Engineer: Which surface does the binder cover on our target, a bacterial PhnB-like domain-containing protein?

The target sequence is MQLVAYLLFDGNAEEAFDFYARCLGGKVTRLSRFGEAPPEMPMPPEMRDKVMHIRLEVGDAVLMASDAMSSMGPYEPIKSCSVAIQLDAPAEAERIFHALAEGGTVQMPIGETFWSARFGMLVDRYGVPWMVNCPPAQ

The starting nanobody is EVQLVESGGGLVQPGGSLTLSCAASGFTFFNAWMAWYRQAPGKKRELVAGVFLAPMTQYMDSVKGRFTISRDNAKNSVYLQMNSLRAEDTAVYYCAALPMEDVKPLYWGQGTLVTVSS

Analyst: The surface of interest is a stretch of beta sheet with a neighboring helix and loops, rich in methionines and aromatic side chains. All structures and outcomes here are computed predictions, untested by experiment. Numbering runs sequentially along each chain, without an antibody scheme. Each design is compared with the template, the best one so far. The starting template has no reliable pose, so what its residues touch is unknown.

Engineer: Can the F52L+L98P+E101L variant, altered in CDR2 and CDR3, out-bind the template?

Analyst: No, it is predicted to fall short. It has no dependable pose either, so no contacts explain the drop, and the template stays.

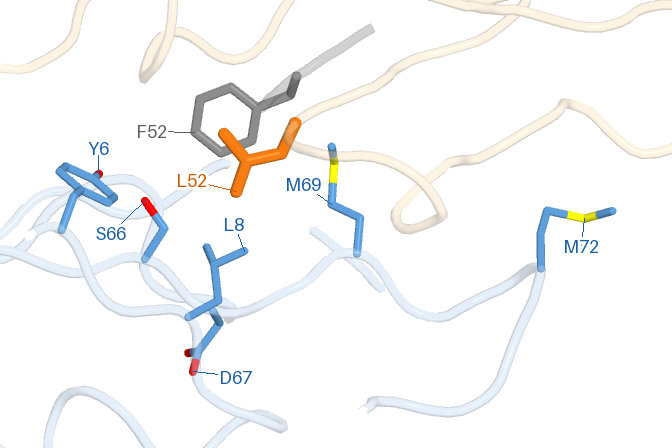
F52L near target Tyr6, Leu8, Met69 and Met72, with the old side chain gray, the new one orange and target residues blue. The close-ups each come from a single predicted structure, whose polar contacts are dashed; some don't hold up in repeat predictions, and the text doesn't count them.

Engineer: What happens to binding when the binder carries L53Y+M56I+D102F+L106K, in the same two loops?

Analyst: Predicted binding probably deteriorates. The set adds aromatic rings and makes CDR3 more positive, but the binder's placement remains uncertain, as does the cause. It is discarded.

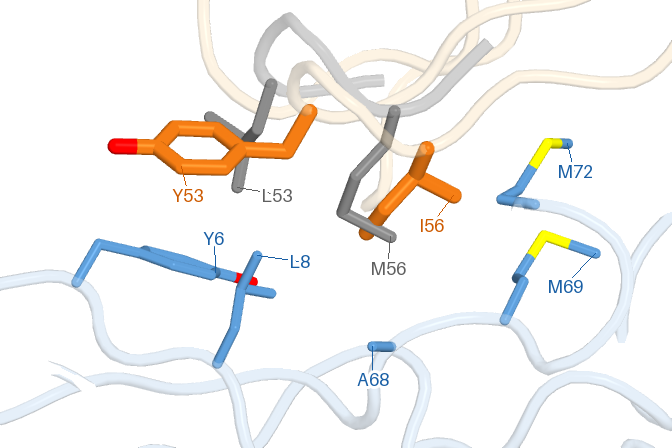
M56I and L53Y beside target Tyr6, Leu8, Ala68 and Met72.

Engineer: How would W33L+L53V+Q58R+L98I, spanning all three CDRs, change the interaction?

Analyst: It would be expected to weaken it, so the template stands. Losing the large CDR1 ring might matter, though there is no trustworthy pose to check.

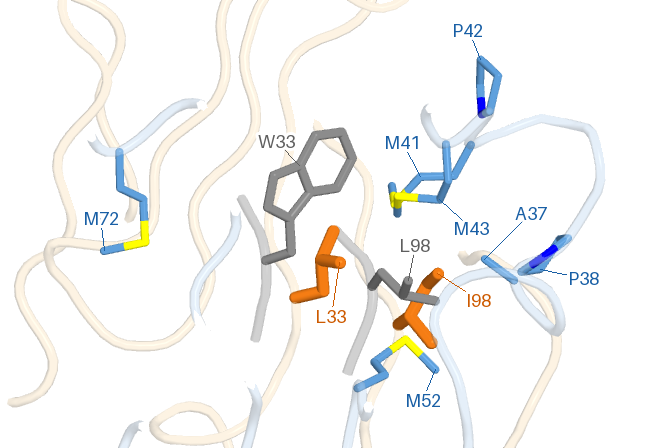
L98I and W33L with target Pro38, Met41, Pro42 and Met52.

Engineer: Is the interaction likely to be reinforced by F52N+P55L+T57I+L98F?

Analyst: No, it is likely undermined in the prediction. With CDR2 heavily rewritten and the docking unresolved, no single substitution can be blamed. None is kept.

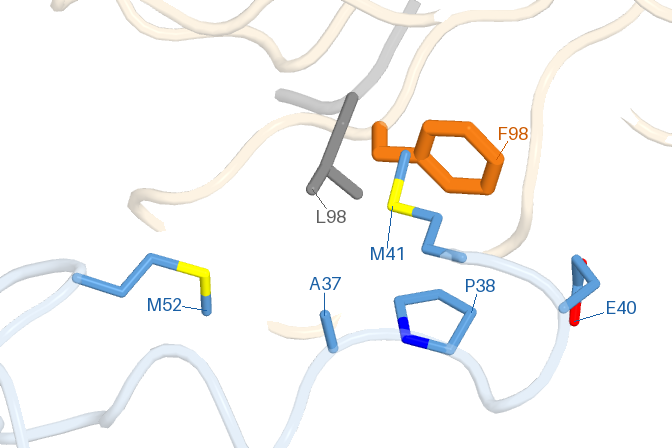
L98F near target Pro38, Glu40, Met41 and Met52.

Engineer: Should W33V+M56A+Q58L be considered a downgrade from the template?

Analyst: Yes, a predicted downgrade, and it is dropped. Two binder side chains shrink and another loses its amide, but their partners cannot be identified.

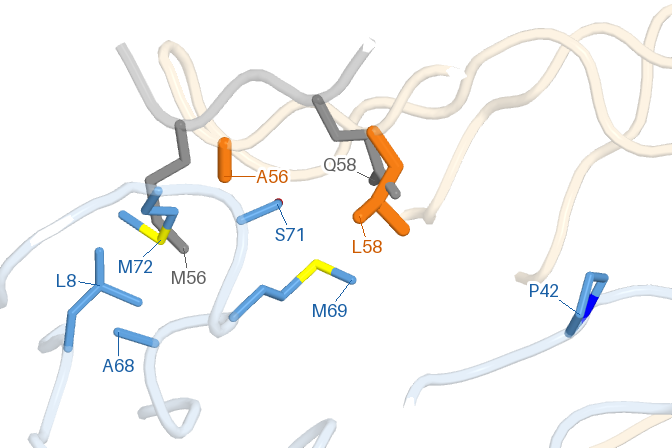
M56A and Q58L with target Pro42, Ala68, Met69 and Met72.

Engineer: Can T57V+E101D+D102E out-bind the template?

Analyst: No, it ties in the prediction, still without a settled pose. These substitutions preserve charge and roughly preserve size, which may be why. The template is unchanged.

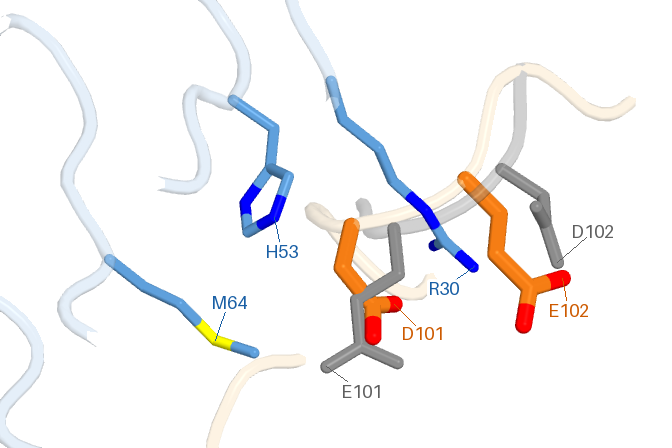
E101D and D102E near target Arg30, His53 and Met64.

Engineer: What happens to binding with N31R+W33E+F52M?

Analyst: Modelled binding probably deteriorates, so the template stays. The binder gives up two aromatic rings and gains two charges, though the pose is too doubtful to say which matters.

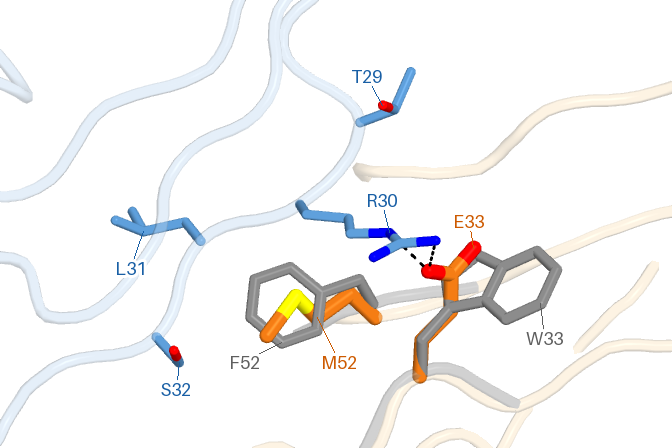
F52M and W33E near target Thr29, Arg30, Leu31 and Ser32, with the old binder laid onto the new pose.

Engineer: How would L53Y+Q58I+E101Q+V103I change the interaction?

Analyst: It would weaken the computed interaction, and it is set aside. No convincing binding mode emerges to supply a reason.

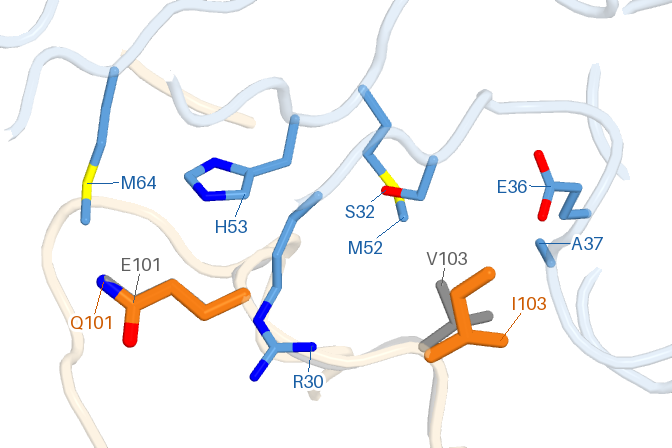
V103I and E101Q with target Arg30, Ser32, Glu36 and Met52.

Engineer: Is the interaction likely to be reinforced by W33V+M56F+L98V?

Analyst: No, the prediction is that it is undermined. All three positions stay hydrophobic, so shape may matter, but the placement is again unreliable. The template holds.

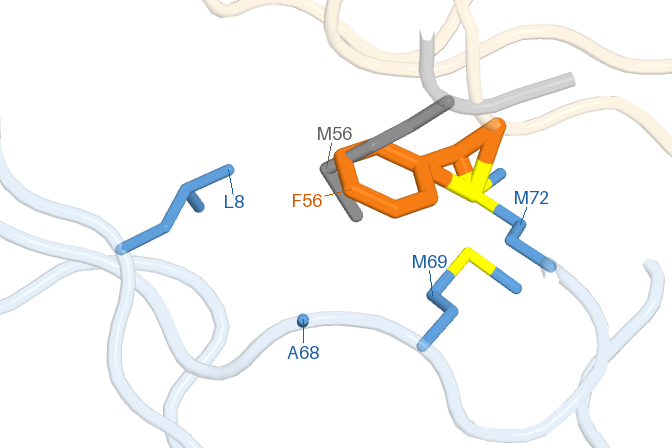
M56F beside target Leu8, Ala68, Met69 and Met72.

Engineer: I would like to know whether L53F+P55K+E101A counts as a downgrade.

Analyst: No, it is essentially a lateral move in predicted binding. The added ring and more positive charge bring no definite pose, and the design is not adopted.

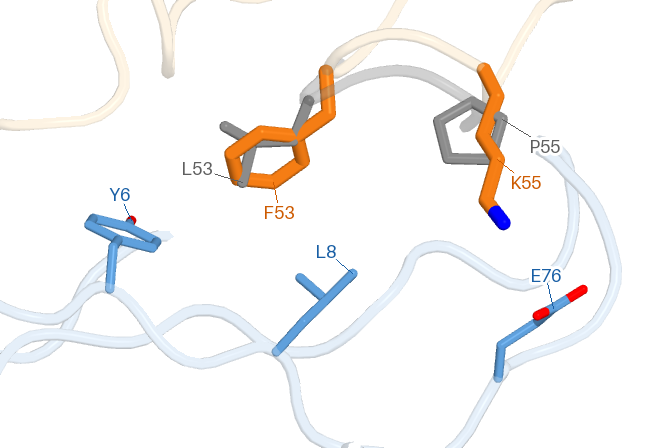
L53F and P55K near target Tyr6, Leu8 and Glu76.

Engineer: N31L+M56Q+K104R changes one residue in each CDR, none with known contacts. Can it out-bind the template?

Analyst: Yes, it is predicted to, and it becomes the template. There is now a credible pose. Binder Leu31 rests against target Tyr6, while binder Gln56 lies along target Ala68 and Met72 and hydrogen-bonds to the Met69 backbone. Binder Arg104 only grazes target Pro38.

Glutamine has about the reach of methionine but ends in an amide, which may fix CDR2 against this target loop, while leucine offers a nonpolar surface to the tyrosine ring. The substitutions arrive together, so the credit cannot be divided.

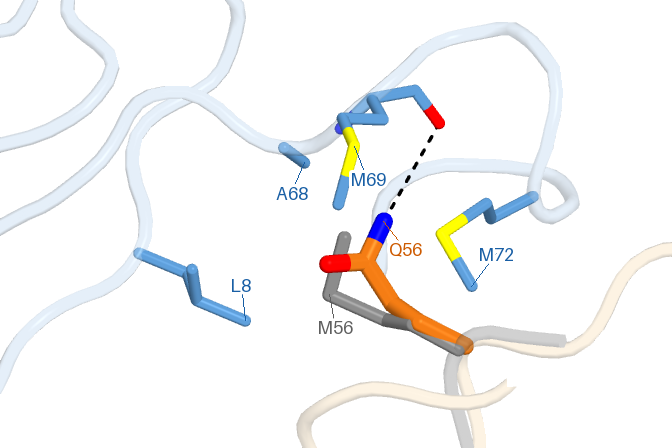
M56Q with target Leu8, Ala68, Met69 and Met72.

Engineer: L31D+Q56Y+R104K+P105E replaces those three residues and binder Pro105, which also brushes target Pro38. What happens to binding?

Analyst: Predicted binding probably deteriorates, and the template is retained. Binder Asp31 still meets target Tyr6. Binder Tyr56 contacts target Leu8 and Met72 but lacks the backbone hydrogen bond, and binder Lys104 and Glu105 make only glancing contact. Elsewhere CDR3 gains packing against the sheet, while binder Trp33 and Gln58 lose target Met72, and binder Phe52 loses target Met69. The missing hydrogen bond and a charge against the tyrosine ring are plausible costs.

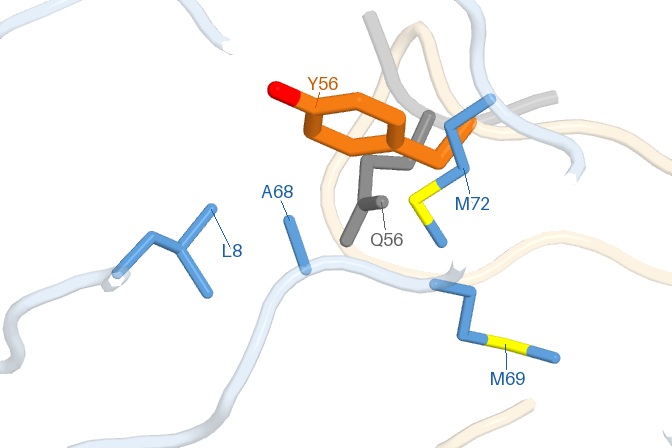
Q56Y beside target Leu8, Ala68, Met69 and Met72.

Engineer: Binder Trp33 touches target Met41, Pro42 and Met72, binder Phe52 touches target Met69 and Met72, and binder Leu98 touches target Pro38 and Met41. How would W33L+F52P+L98Y change the interaction?

Analyst: It would weaken it greatly, according to the prediction, so it is rejected. The binder can no longer be placed reliably. Flexible methionines fit well around aromatic rings, so removing both rings may strip away central packing. Proline could also distort CDR2.

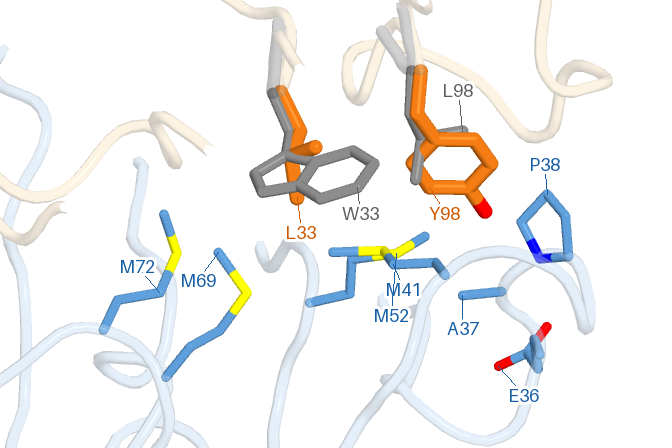
L98Y and W33L near target Pro38, Met41, Met52 and Met72, with the variant laid onto the earlier design's pose.

Engineer: W33P+G50L+F52Y alters the same two aromatics and binder Gly50, which just reaches target Met72. Is the interaction likely to be reinforced?

Analyst: No, it is predicted to be severely undermined, and the template stays. The pose becomes uncertain, so explanations are tentative. Proline removes the tryptophan ring and a backbone hydrogen-bond donor, leucine needs room that glycine does not, and tyrosine brings a hydroxyl to a nonpolar patch.

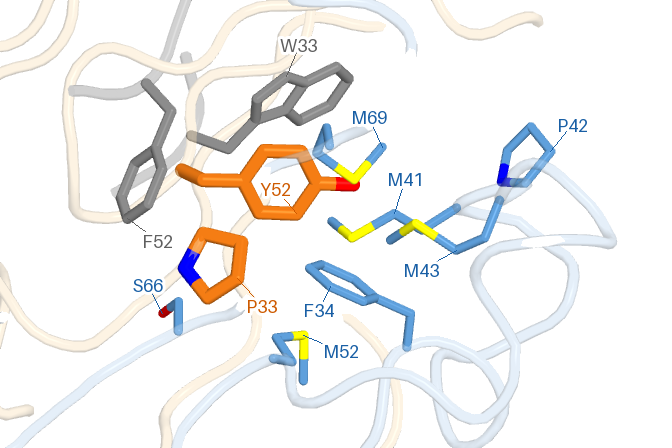
F52Y and W33P with target Phe34, Met41, Pro42 and Met69.

Engineer: Binder Leu53 sits against target Tyr6 and Leu8, binder Ala54 has no consistent partner, and binder Met100 contacts target Phe34 and Met52. Should L53N+A54T+M100L be considered a downgrade?

Analyst: No, it is a predicted upgrade and the new template. Binder Asn53 stays against target Tyr6 and hydrogen-bonds to it, while binder Thr54 takes up contact with target Tyr6 and Leu8. Binder Leu100 lies against target Met52 and His53, and its backbone hydrogen-bonds to target Ser32.

Nearby, binder Leu31 gains target Met64, and binder Phe52 gains target Phe34 and Met41. Binder Trp33 and Gln58 lose target Met72, and binder Leu98 loses target Met41. The set may succeed by adding hydrogen bonds while keeping the sheet covered, though no substitution is isolated.

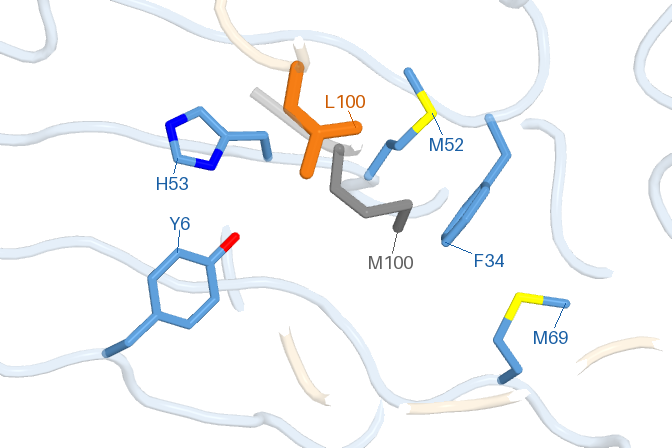
M100L among target Phe34, Met52 and His53.

Engineer: Binder Phe30 and Ala32 make no lasting contact, binder Leu98 now meets target Pro38 and Met52, and binder Pro105 skims target Pro38. Can F30S+A32S+L98I+P105K out-bind the template?

Analyst: Yes, by a large predicted margin, and it is carried forward. Neither serine engages the target steadily, and binder Lys105 only skims target Pro38. Binder Ile98 fits against target Pro38 and Met41. Binder Phe52 and Gln58 regain target Met72, and Gln58 hydrogen-bonds to the target's Pro42 backbone. In exchange, binder Phe52 leaves target Met52, binder Gln56 loses packing with target Met69, and binder Leu100 loses its hydrogen bond.

The loops may settle into a better fit, but these contacts do not fully explain so large a gain. L98I also appears in an earlier losing design, so it cannot be credited alone.

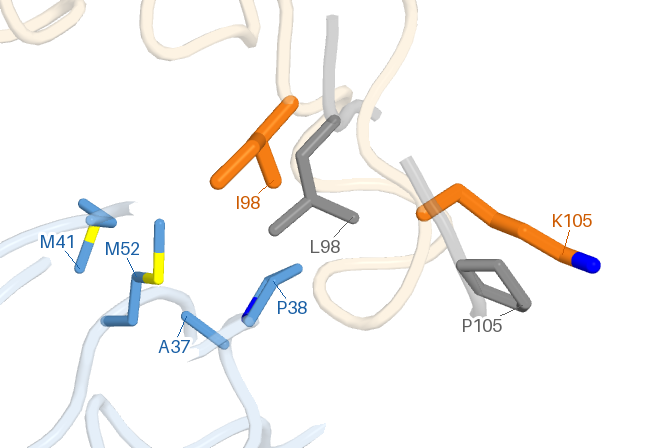
L98I and P105K near target Ala37, Pro38, Met41 and Met52.

Engineer: Which design is best overall?

Analyst: The one combining N31L+M56Q+K104R, L53N+A54T+M100L and F30S+A32S+L98I+P105K. It is predicted to bind far better than the start, with a confidently modelled interface.

Its sequence is EVQLVESGGGLVQPGGSLTLSCAASGFTFSLSWMAWYRQAPGKKRELVAGVFNTPQTQYMDSVKGRFTISRDNAKNSVYLQMNSLRAEDTAVYYCAAIPLEDVRKLYWGQGTLVTVSS

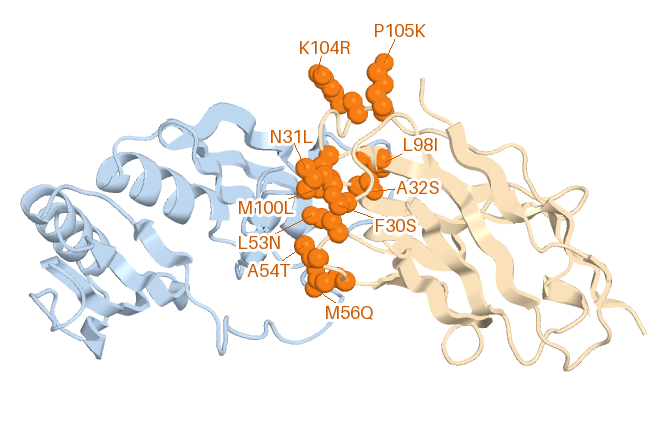
The whole final complex, with the target pale blue, the binder pale orange and side chains that differ from the start as orange spheres.

Engineer: What does this target want from a binder?

Analyst: The predictions favor an aromatic center against the target's methionines: binder Trp33 on target Met41, and binder Phe52 among target Phe34, Met41, Met69 and Met72. Around it they favor branched aliphatic side chains, with binder Leu31 on target Tyr6 and Met64, binder Ile98 and Leu106 on target Pro38, and binder Leu100 and Val103 on target Met52.

They also favor neutral polar residues in CDR2. Binder Asn53 and Thr54 meet target Tyr6, while binder Gln56 and Gln58 hydrogen-bond to the target backbone at Met69 and Pro42, respectively. The binder's framework contributes too, through Tyr37 bonding to the target's Glu40 backbone and Leu47 covering target Pro42.

The predictions argue against replacing binder Trp33 or Phe52, giving up the amide at binder position 56 or 58, or putting a charge at binder position 31. Every design that does so fares worse, although each carries other substitutions as well.